# Designing a nanobody against a HIRAN domain-containing protein

The target is a HIRAN domain-containing protein from Alphaproteobacteria.

Target sequence: MLPQGPAPIKRRGLLAGLAGLAGGLIAPRATQAAAAPSAPILLLESQVAGTAYYDAGKLLKGLSPGQRLTLRRQPDNRHDGLAIEVLVPDAGKLGYVPRIHNQPLARLMDAGKVLHAEVLALTPQEWEKVRIQVWMAG

Starting nanobody, numbered sequentially along the chain: QVQLQESGGGLVQAGGSLRLSCAGSGRSLSDYAMAWFRQAPGKEREFVSSISDTGKYIVYRDSVKGRFTIARDNAANAVYLQMNSLKPEDTAVYYCAAKLPLSTEKYWGQGTQVTVSS

The predicted pose of the binder on its target:
């Protein structure tokens, strides 16, 4: 089963409390640190742009919240060199990360970072039919 | 900046037909995906139909499938909505909208009233 998308990052509110200083307080980090570096980092929650380009009826009927999607850079897109396609694995193209949001994500992907995406919600009564979230490993 | 103006609304009896037009100016509509929305009194604006910038992909709201047809004519810089078999529940102000393919920002027309009487 693929890793789940990001959950709200719990703040480690240290009450600066000196507690810190007992030294032993820091030792337990080893067990929790493994989890902290692996905690996902939420990068974007957004509608998918351009869903009118695709057979929305068939793709939408096969989607559910939590389903994994694939992001693919499309640097040769004639409208936007920062374009990022949103794909349903083995089924087809859903649309794009909206242009207003795509630059930081495109730069991360071009630098070799793997970005993950999944369906956040389906909105069949709207023009943009799908909302997604995008994250990377911590 | 693209500007949109709807026309073709009016009063029609149930079972009748109307053809709405959406004329673009300021920019060519050929670069835009286009849609029709409608808003009945006391309700939120709702999606009716869309057509991609190339015309290849068309979507209809389920309640209008088989009765409404969206089309575009890039030479006339216009988009149309042919509405057949009209019902009283189709009564609304109809709006034309445009957006660029990789965007979610929409540009709206002023609307045209469609009233379907029984």
């Amino acid at each position: 089963m693929l890793p789940q998308g990001p959950a709200p990052i719990k703040r480690r509110g240290l009450l600066a409390g000196l507690a810190g200083l007992a030294g032993g307080l820091i030792a337990p980090r080893a067990t929790q640190a493994a989890a902290a570096p692996s905690a996902p980092i939420l990068l974007l929650e957004s509608q998918v742009a351009g869903t009118a380009y695709y057979d929305a009826g068939k793709l939408l009927k096969g989607l559910s919240p939590g389903q994994r999607l694939t992001l693919r850079r499309q640097p040769d897109n004639r409208h936007d060199g920062l374009a990022i396609e949103v794909l349903v694995p083995d089924a087809g193209k859903l649309g794009y990360v909206p242009r207003i949001h795509n630059q930081p994500l495109a730069r991360l992907m071009d630098a070799g970072k793997v970005l993950h995406a999944e369906v956040l919600a389906l909105t069949p009564q709207e023009w943009e039919k799908v909302r997604i979230q995008v994250w990377m490993a911590g | 900046q693209v500007q949109l103006q709807e026309s073709g609304g009016g009063l029609v009896q149930a079972g009748g037909s109307l053809r709405l037009s959406c004329a673009g100016s300021g920019r060519s509509l050929s670069d835009y995906a286009m849609a029709w929305f409608r808003q009945a009194p006391g309700k939120e604006r709702e999606f009716v139909s869309s057509i991609s910038d190339t015309g290849k992909y068309i979507v209809y709201r389920d309640s209008v499938k088989g009765r409404f047809t969206i089309a575009r004519d890039n030479a006339a810089n216009a988009v149309y909505l042919q509405m057949n078999s009209l019902k009283p529940e189709d009564t609304a102000v109809y709006y034309c909208a445009a957006k660029l393919p990789l965007s979610t920002e929409k540009y709206w027309g002023q609307g045209t009233q469609v009233t379907v009487s029984s």

All structures and binding changes here are computed predictions, not laboratory measurements.

## 1. Val59→Tyr

The binder's Val59, in CDR2, only grazes target Lys129. Under Val59→Tyr, the predicted affinity moves upward, and this variant becomes the running best.

The tyrosine packs against Lys129 and hydrogen-bonds to the target backbone at Tyr54, Ala56 and Gly57. Binder framework residues Arg61 and Asp62 also engage target Gln125. The larger side chain probably fills space that valine leaves empty.

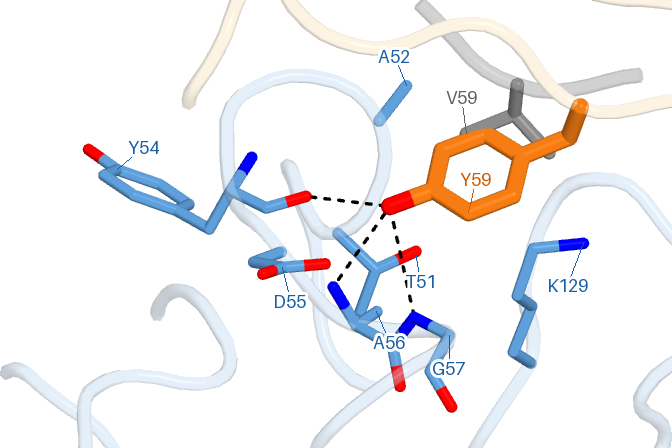
Val59→Tyr near target Tyr54, Ala56, Gly57 and Lys129, with the old side chain gray, the new one orange and target residues blue. Each close-up shows one of several predicted models, with close polar atoms joined by dashes; the text follows the consensus of the predictions, so the two can differ.

## 2. Tyr57→Met

Binder Tyr57, also in CDR2, lies against target Tyr53, Tyr54 and Asp55. The prediction for Tyr57→Met is reduced binding, so tyrosine stays.

Methionine keeps both target tyrosines and reaches Ala52, but loses Asp55. In CDR1, binder Asp31 and Ala33 lose their backbone hydrogen bonds to target Tyr53. A flat, rigid ring may support this aromatic patch better than a flexible chain.

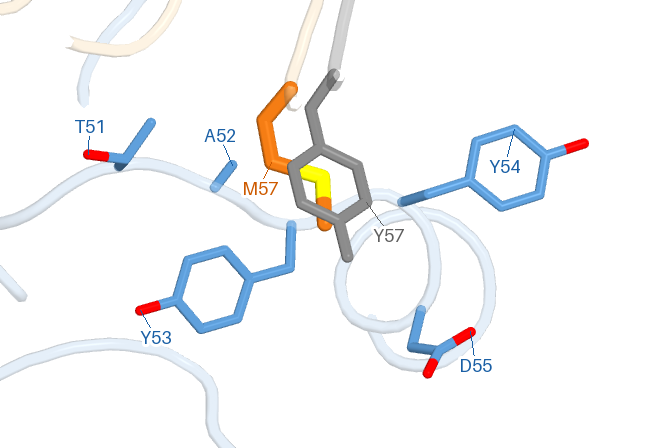
Tyr57→Met beside target Ala52, Tyr53, Tyr54 and Asp55.

## 3. Ser52→His/Ser103→Thr

Binder Ser52 in CDR2 brushes target Ala52 and Tyr53, while Ser103 in CDR3 brushes target Ala49. The Ser52→His/Ser103→Thr variant probably binds less strongly, according to the prediction, and is set aside.

The histidine finds no stable partner, and the threonine makes only glancing contacts. Binder Phe47 gains contacts with target Gln125 and Lys129, but binder Asp31, Ala33 and Asp53 lose interactions with target Tyr53. Disturbing that tyrosine's surroundings may be the cost, although neither mutation can be blamed individually.

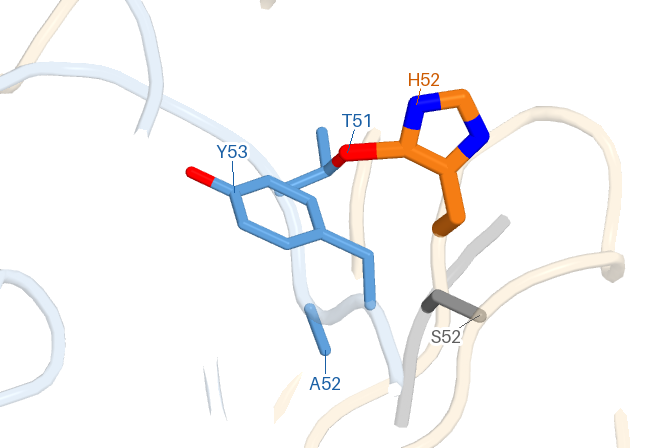
Ser52→His near target Thr51, Ala52 and Tyr53.

## 4. Thr104→Ile

Binder Thr104, in CDR3, rests on target Ala49 and Glu128. In the model, the Thr104→Ile variant seems to bind about as strongly as the running best, which is unchanged.

Isoleucine adds packing with target Pro98 and Ile100, and binder Glu105 also reaches Ile100, while binder Ala97 loses target Trp127. A hydrophobic side chain suits these nonpolar neighbors, but extra contacts do not guarantee a gain.

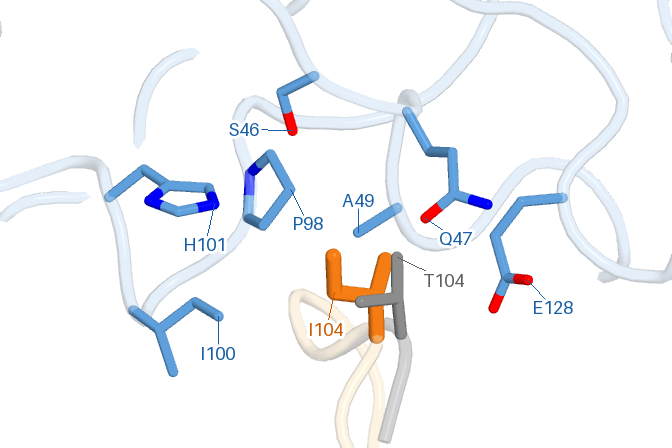
Thr104→Ile among target Ala49, Pro98, Ile100 and Glu128.

## 5. Pro101→Glu/Thr104→Ile

In CDR3, binder Pro101 packs on target Tyr53 and shares a backbone hydrogen bond with target Gly50. Thr104 still rests on target Ala49 and Glu128. Pro101→Glu/Thr104→Ile gives a predicted affinity gain, and both mutations enter the running best.

Glu101 keeps the Gly50 bond, packs against target Tyr53, Tyr54 and Tyr96, and hydrogen-bonds to Tyr54. Its backbone also bonds to Tyr53; unlike proline, glutamate has an amide hydrogen to donate. Ile104 again adds target Pro98 and Ile100. Since isoleucine alone was neutral, the glutamate probably drives the gain, though the two may cooperate.

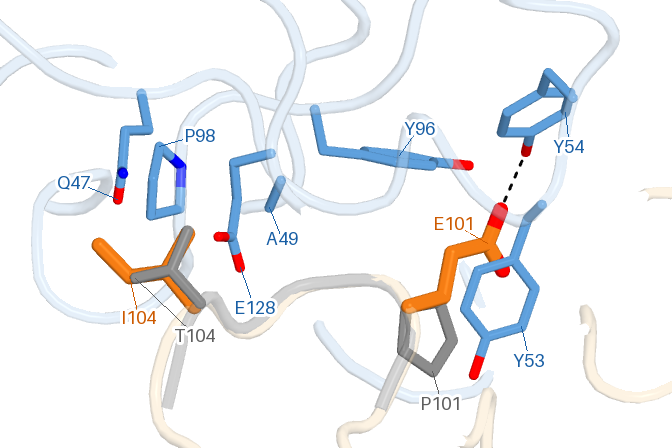
Pro101→Glu/Thr104→Ile with target Ala49, Tyr53, Tyr54, Tyr96, Pro98 and Glu128.

## 6. Ser50→Tyr

Binder Ser50, in CDR2, sits against target Trp127. Introduced into this binder, Ser50→Tyr is a large setback for predicted binding and is dropped.

The tyrosine touches Trp127 and target Ala52, but binder Phe47 loses Trp127, binder Tyr57 loses target Tyr54, and binder Ala33 loses its bond to target Tyr53. The ring probably crowds a space that already fits the tryptophan, displacing its neighbors.

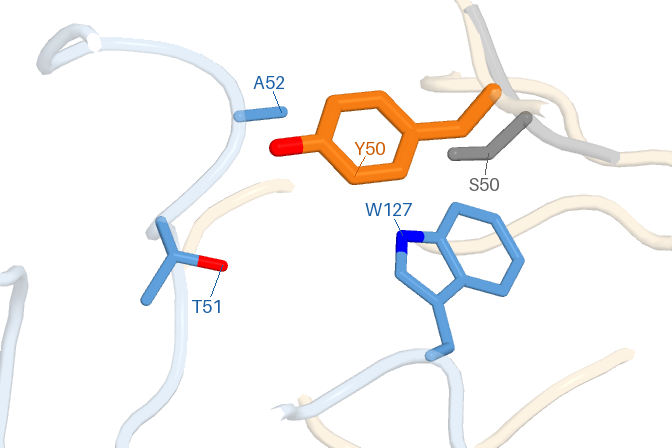
Ser50→Tyr beside target Thr51, Ala52 and Trp127.

## 7. Glu101→Pro/Ile104→Val

Binder Glu101 engages target Gly50, Tyr53, Tyr54 and Tyr96, and binder Ile104 covers target Ala49, Pro98, Ile100 and Glu128. Under Glu101→Pro/Ile104→Val, the computed affinity moves downward, so the running best stands.

Proline retains only the Gly50 bond and packing on Tyr53, and valine reaches only Ala49 and Pro98. The result fits an important role for the glutamate, but the shorter side chain at 104 may contribute too.

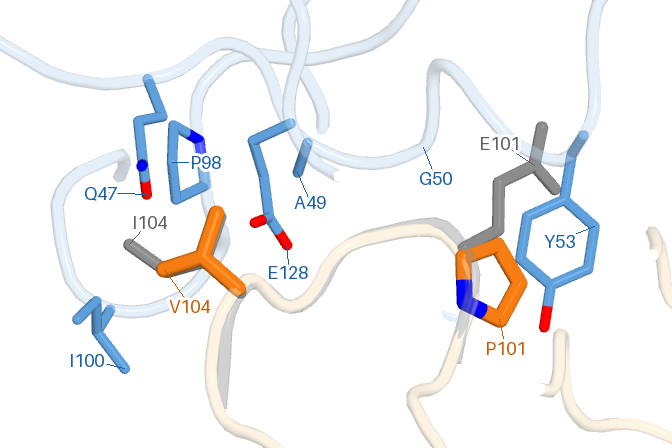
Glu101→Pro/Ile104→Val near target Ala49, Gly50, Tyr53, Pro98, Ile100 and Glu128.

## 8. Ala97→Met/Leu100→Ile

In CDR3, binder Ala97 packs on target Trp127, and binder Leu100 lightly touches target Tyr53. The prediction for Ala97→Met/Leu100→Ile is sharply reduced binding, and neither mutation is kept.

The nanobody shifts its pose. Met97 contacts target Tyr53 and Trp127, Ile100 meets target His79, and the binder forms new polar contacts with target Arg78 and His79. Meanwhile, binder Ala33, Ala35 and Phe47 lose interactions with target Tyr53, Trp127 and Glu126, respectively. Bulk beside the tryptophan could force this shift, but so could the altered branching at 100.

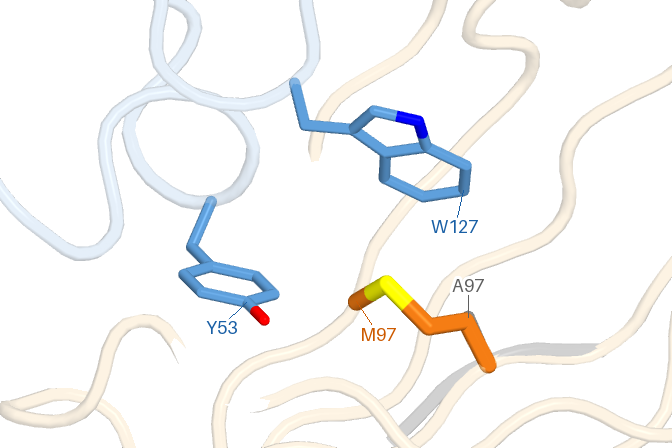
Ala97→Met with target Tyr53 and Trp127, the earlier binder superimposed on the variant's pose.

## 9. Asp53→Leu

Binder Asp53, in CDR2, packs against target Tyr53. The Asp53→Leu variant is expected to bind less strongly, so aspartate remains.

Leucine touches the same tyrosine, and binder Ala97 loses target Trp127, a loss also seen in the neutral Thr104→Ile variant. The contacts therefore explain little. Aspartate may suit the loop's shape or its exposure to water better.

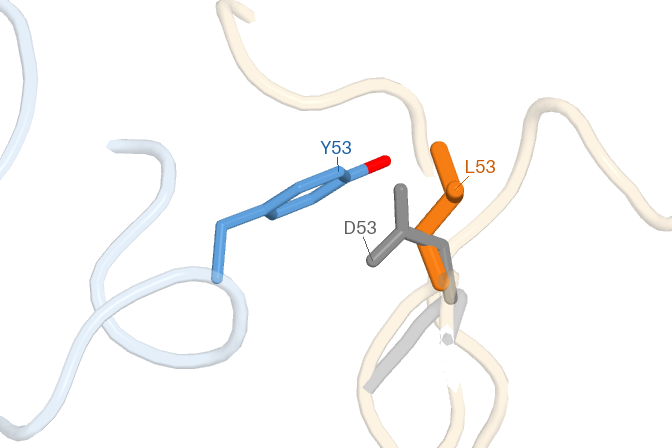
Asp53→Leu next to target Tyr53.

## 10. Tyr32→Thr/Ala97→Gln

Binder Tyr32, in CDR1, grazes target Tyr53, and binder Ala97 rests on target Trp127. It seems from the model that Tyr32→Thr/Ala97→Gln binds less strongly than the running best, and it is not carried forward.

Thr32 still only grazes Tyr53, while Gln97 makes little contact with Trp127 despite its length. Binder Arg61 gains a salt bridge to target Glu126, and binder Glu105 loses target Ile100. Both variants that enlarge residue 97 fare worse, suggesting limited room, but each carries a second mutation.

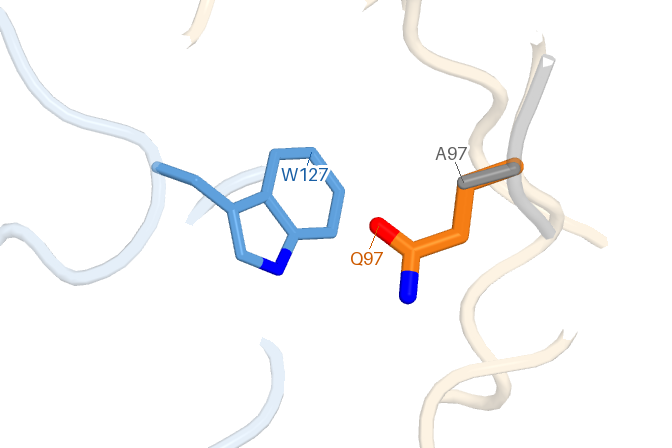
Ala97→Gln next to target Trp127.

## 11. Ala98→Thr

Binder Ala98, in CDR3, is at the fringe of target Trp127. Ala98→Thr leaves predicted affinity roughly at parity and is not adopted.

Threonine is just as peripheral, which may explain the tolerance. Binder Ser52 gains packing on target Tyr53, while binder Glu101 loses its backbone bond to that tyrosine, and binder Ala97 and Glu105 lose their packing on the target. These rearrangements have little net effect.

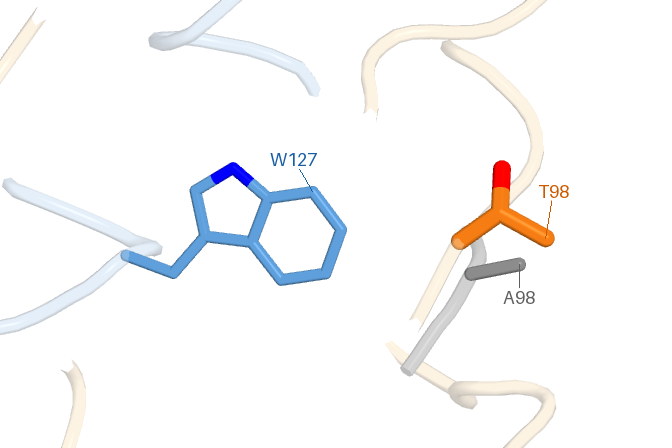
Ala98→Thr near target Trp127.

## 12. Lys99→Gly

Binder Lys99, in CDR3, packs on target Trp127, forms a salt bridge with target Glu128, and bonds through its backbone to target Tyr53. Introduced into this binder, Lys99→Gly is an improvement for predicted binding and joins the running best.

Glycine keeps only the backbone bond, and binder Glu105 loses target Ile100, so the contacts do not account for the gain. Glycine may relieve crowding or let the loop settle more comfortably. Binder Lys106 also contacts target Trp127 and Glu128, perhaps making the lysine at 99 dispensable.

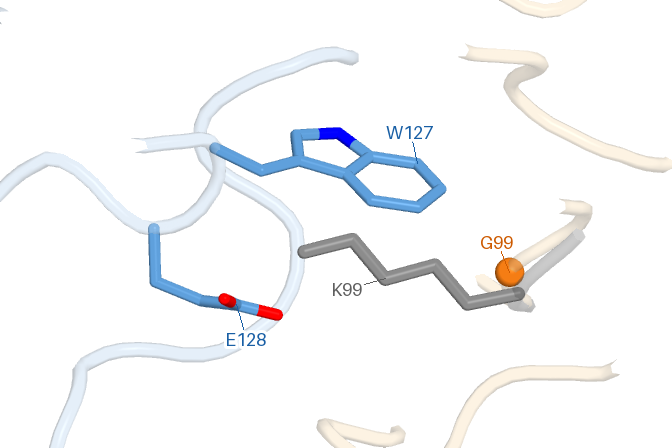
Lys99→Gly beside target Trp127 and Glu128.

## 13. Tyr57→Ala/Glu101→Asp

Binder Tyr57 covers target Tyr53, Tyr54 and Asp55, while binder Glu101 engages target Gly50, Tyr53, Tyr54 and Tyr96. Under Tyr57→Ala/Glu101→Asp, predicted affinity falls steeply, and the running best is retained.

Alanine hardly reaches the target. Aspartate preserves most of the glutamate's interactions, except the backbone bond to Tyr53. Binder Ser50 loses target Trp127, and binder Leu102 trades target Asp80 for His79. Removing the ring is a plausible cause, consistent with Tyr57→Met, but the two mutations are not separated here.

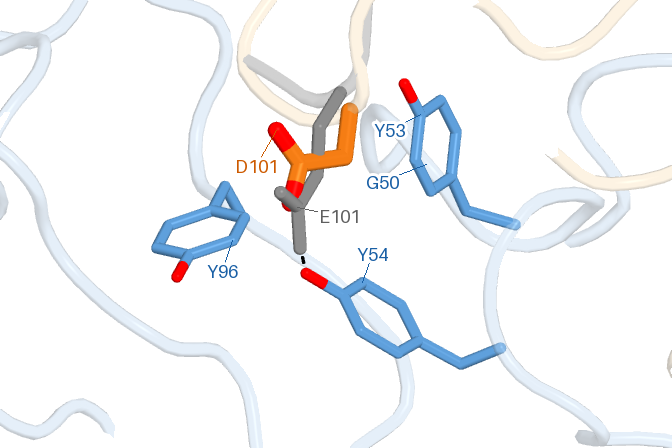
Glu101→Asp among target Gly50, Tyr53, Tyr54 and Tyr96.

## 14. Ser103→Gly

Binder Ser103, in CDR3, makes slight contact with target Ala49. The prediction for Ser103→Gly is essentially unchanged binding, so serine stays.

Glycine brushes target Ala49 and Gly50, and nothing else changes at the interface. The serine side chain apparently contributes little.

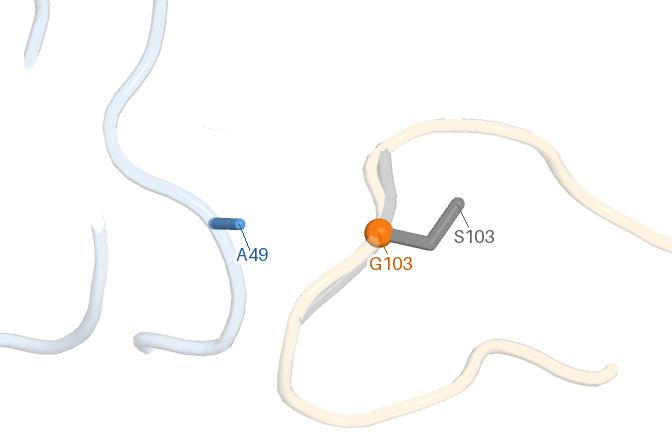
Ser103→Gly near target Ala49.

## 15. Tyr59→Met/Ile104→Leu

Binder Tyr59 bonds to the target backbone at Tyr54, Ala56 and Gly57, and packs on Ala56, Gly57 and Lys129. Binder Ile104 covers target Ala49, Pro98, Ile100 and Glu128. The Tyr59→Met/Ile104→Leu variant is predicted to bind about as strongly as the running best and does not replace it.

Methionine preserves the packing without the hydrogen bonds, and leucine exchanges target Ile100 for Gln47. Filling the space at 59 may therefore matter more than hydrogen bonding, unless leucine is offsetting a loss.

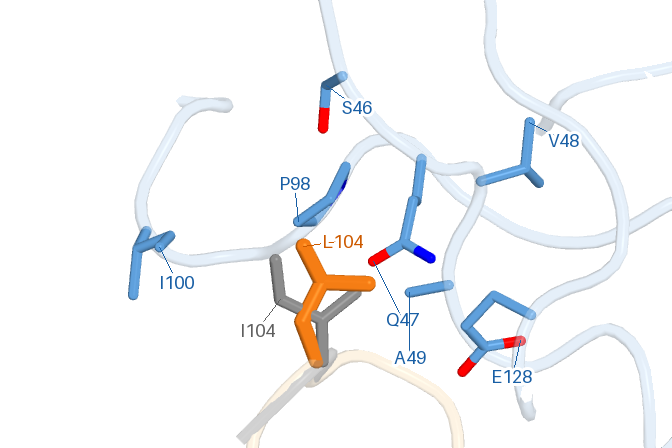
Ile104→Leu among target Gln47, Ala49, Pro98, Ile100 and Glu128.

## The resulting design

The best design overall is variant 12, carrying Val59→Tyr/Lys99→Gly/Pro101→Glu/Thr104→Ile. Its predicted binding is far better than that of the starting nanobody, and its interface is modelled with confidence.

Final sequence: QVQLQESGGGLVQAGGSLRLSCAGSGRSLSDYAMAWFRQAPGKEREFVSSISDTGKYIYYRDSVKGRFTIARDNAANAVYLQMNSLKPEDTAVYYCAAGLELSIEKYWGQGTQVTVSS

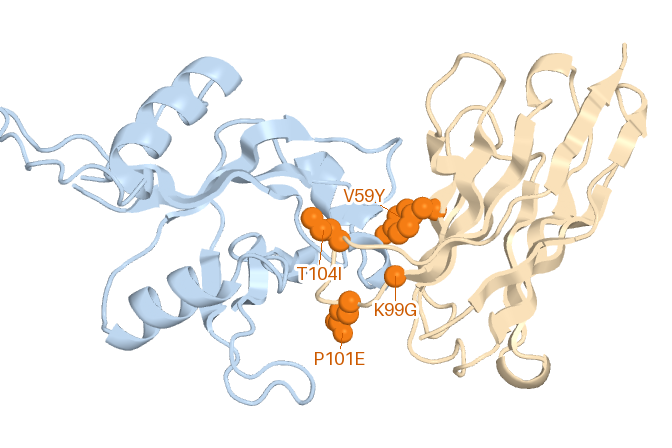
The whole final complex, with the target pale blue, the binder pale orange and the side chains that differ from the start as orange spheres.

## What this target wants from a binder

The modelled interface centers on target Tyr53 and Trp127. Around Tyr53 and neighboring Tyr54, the predictions favor an aromatic ring at binder position 57, aspartate over leucine at 53, and glutamate over proline at 101. They also favor preserving the backbone bonds to Tyr53 from binder residues 31 and 33, as one or both disappear in several poorer variants.

Target Trp127 is enclosed by binder Ala35, Phe37, Phe47, Ser50, Ala97 and Lys106. Here the predictions favor a small side chain at 50 and, less certainly, at 97. Nearby, glycine is preferred to lysine at 99, even at the price of a salt bridge.

At binder position 59, the predictions favor a side chain large enough to pack on target Ala56, Gly57 and Lys129, with tyrosine the best supported. Binder Leu102 contacts target Tyr96 and Arg99, but is never varied. Position 104 accepts threonine or isoleucine, and apparently leucine, while 98 and 103 tolerate the small changes tried.

The changes to avoid, on these predictions, are adding bulk around target Trp127, removing the ring at binder position 57, and loosening the hold on target Tyr53.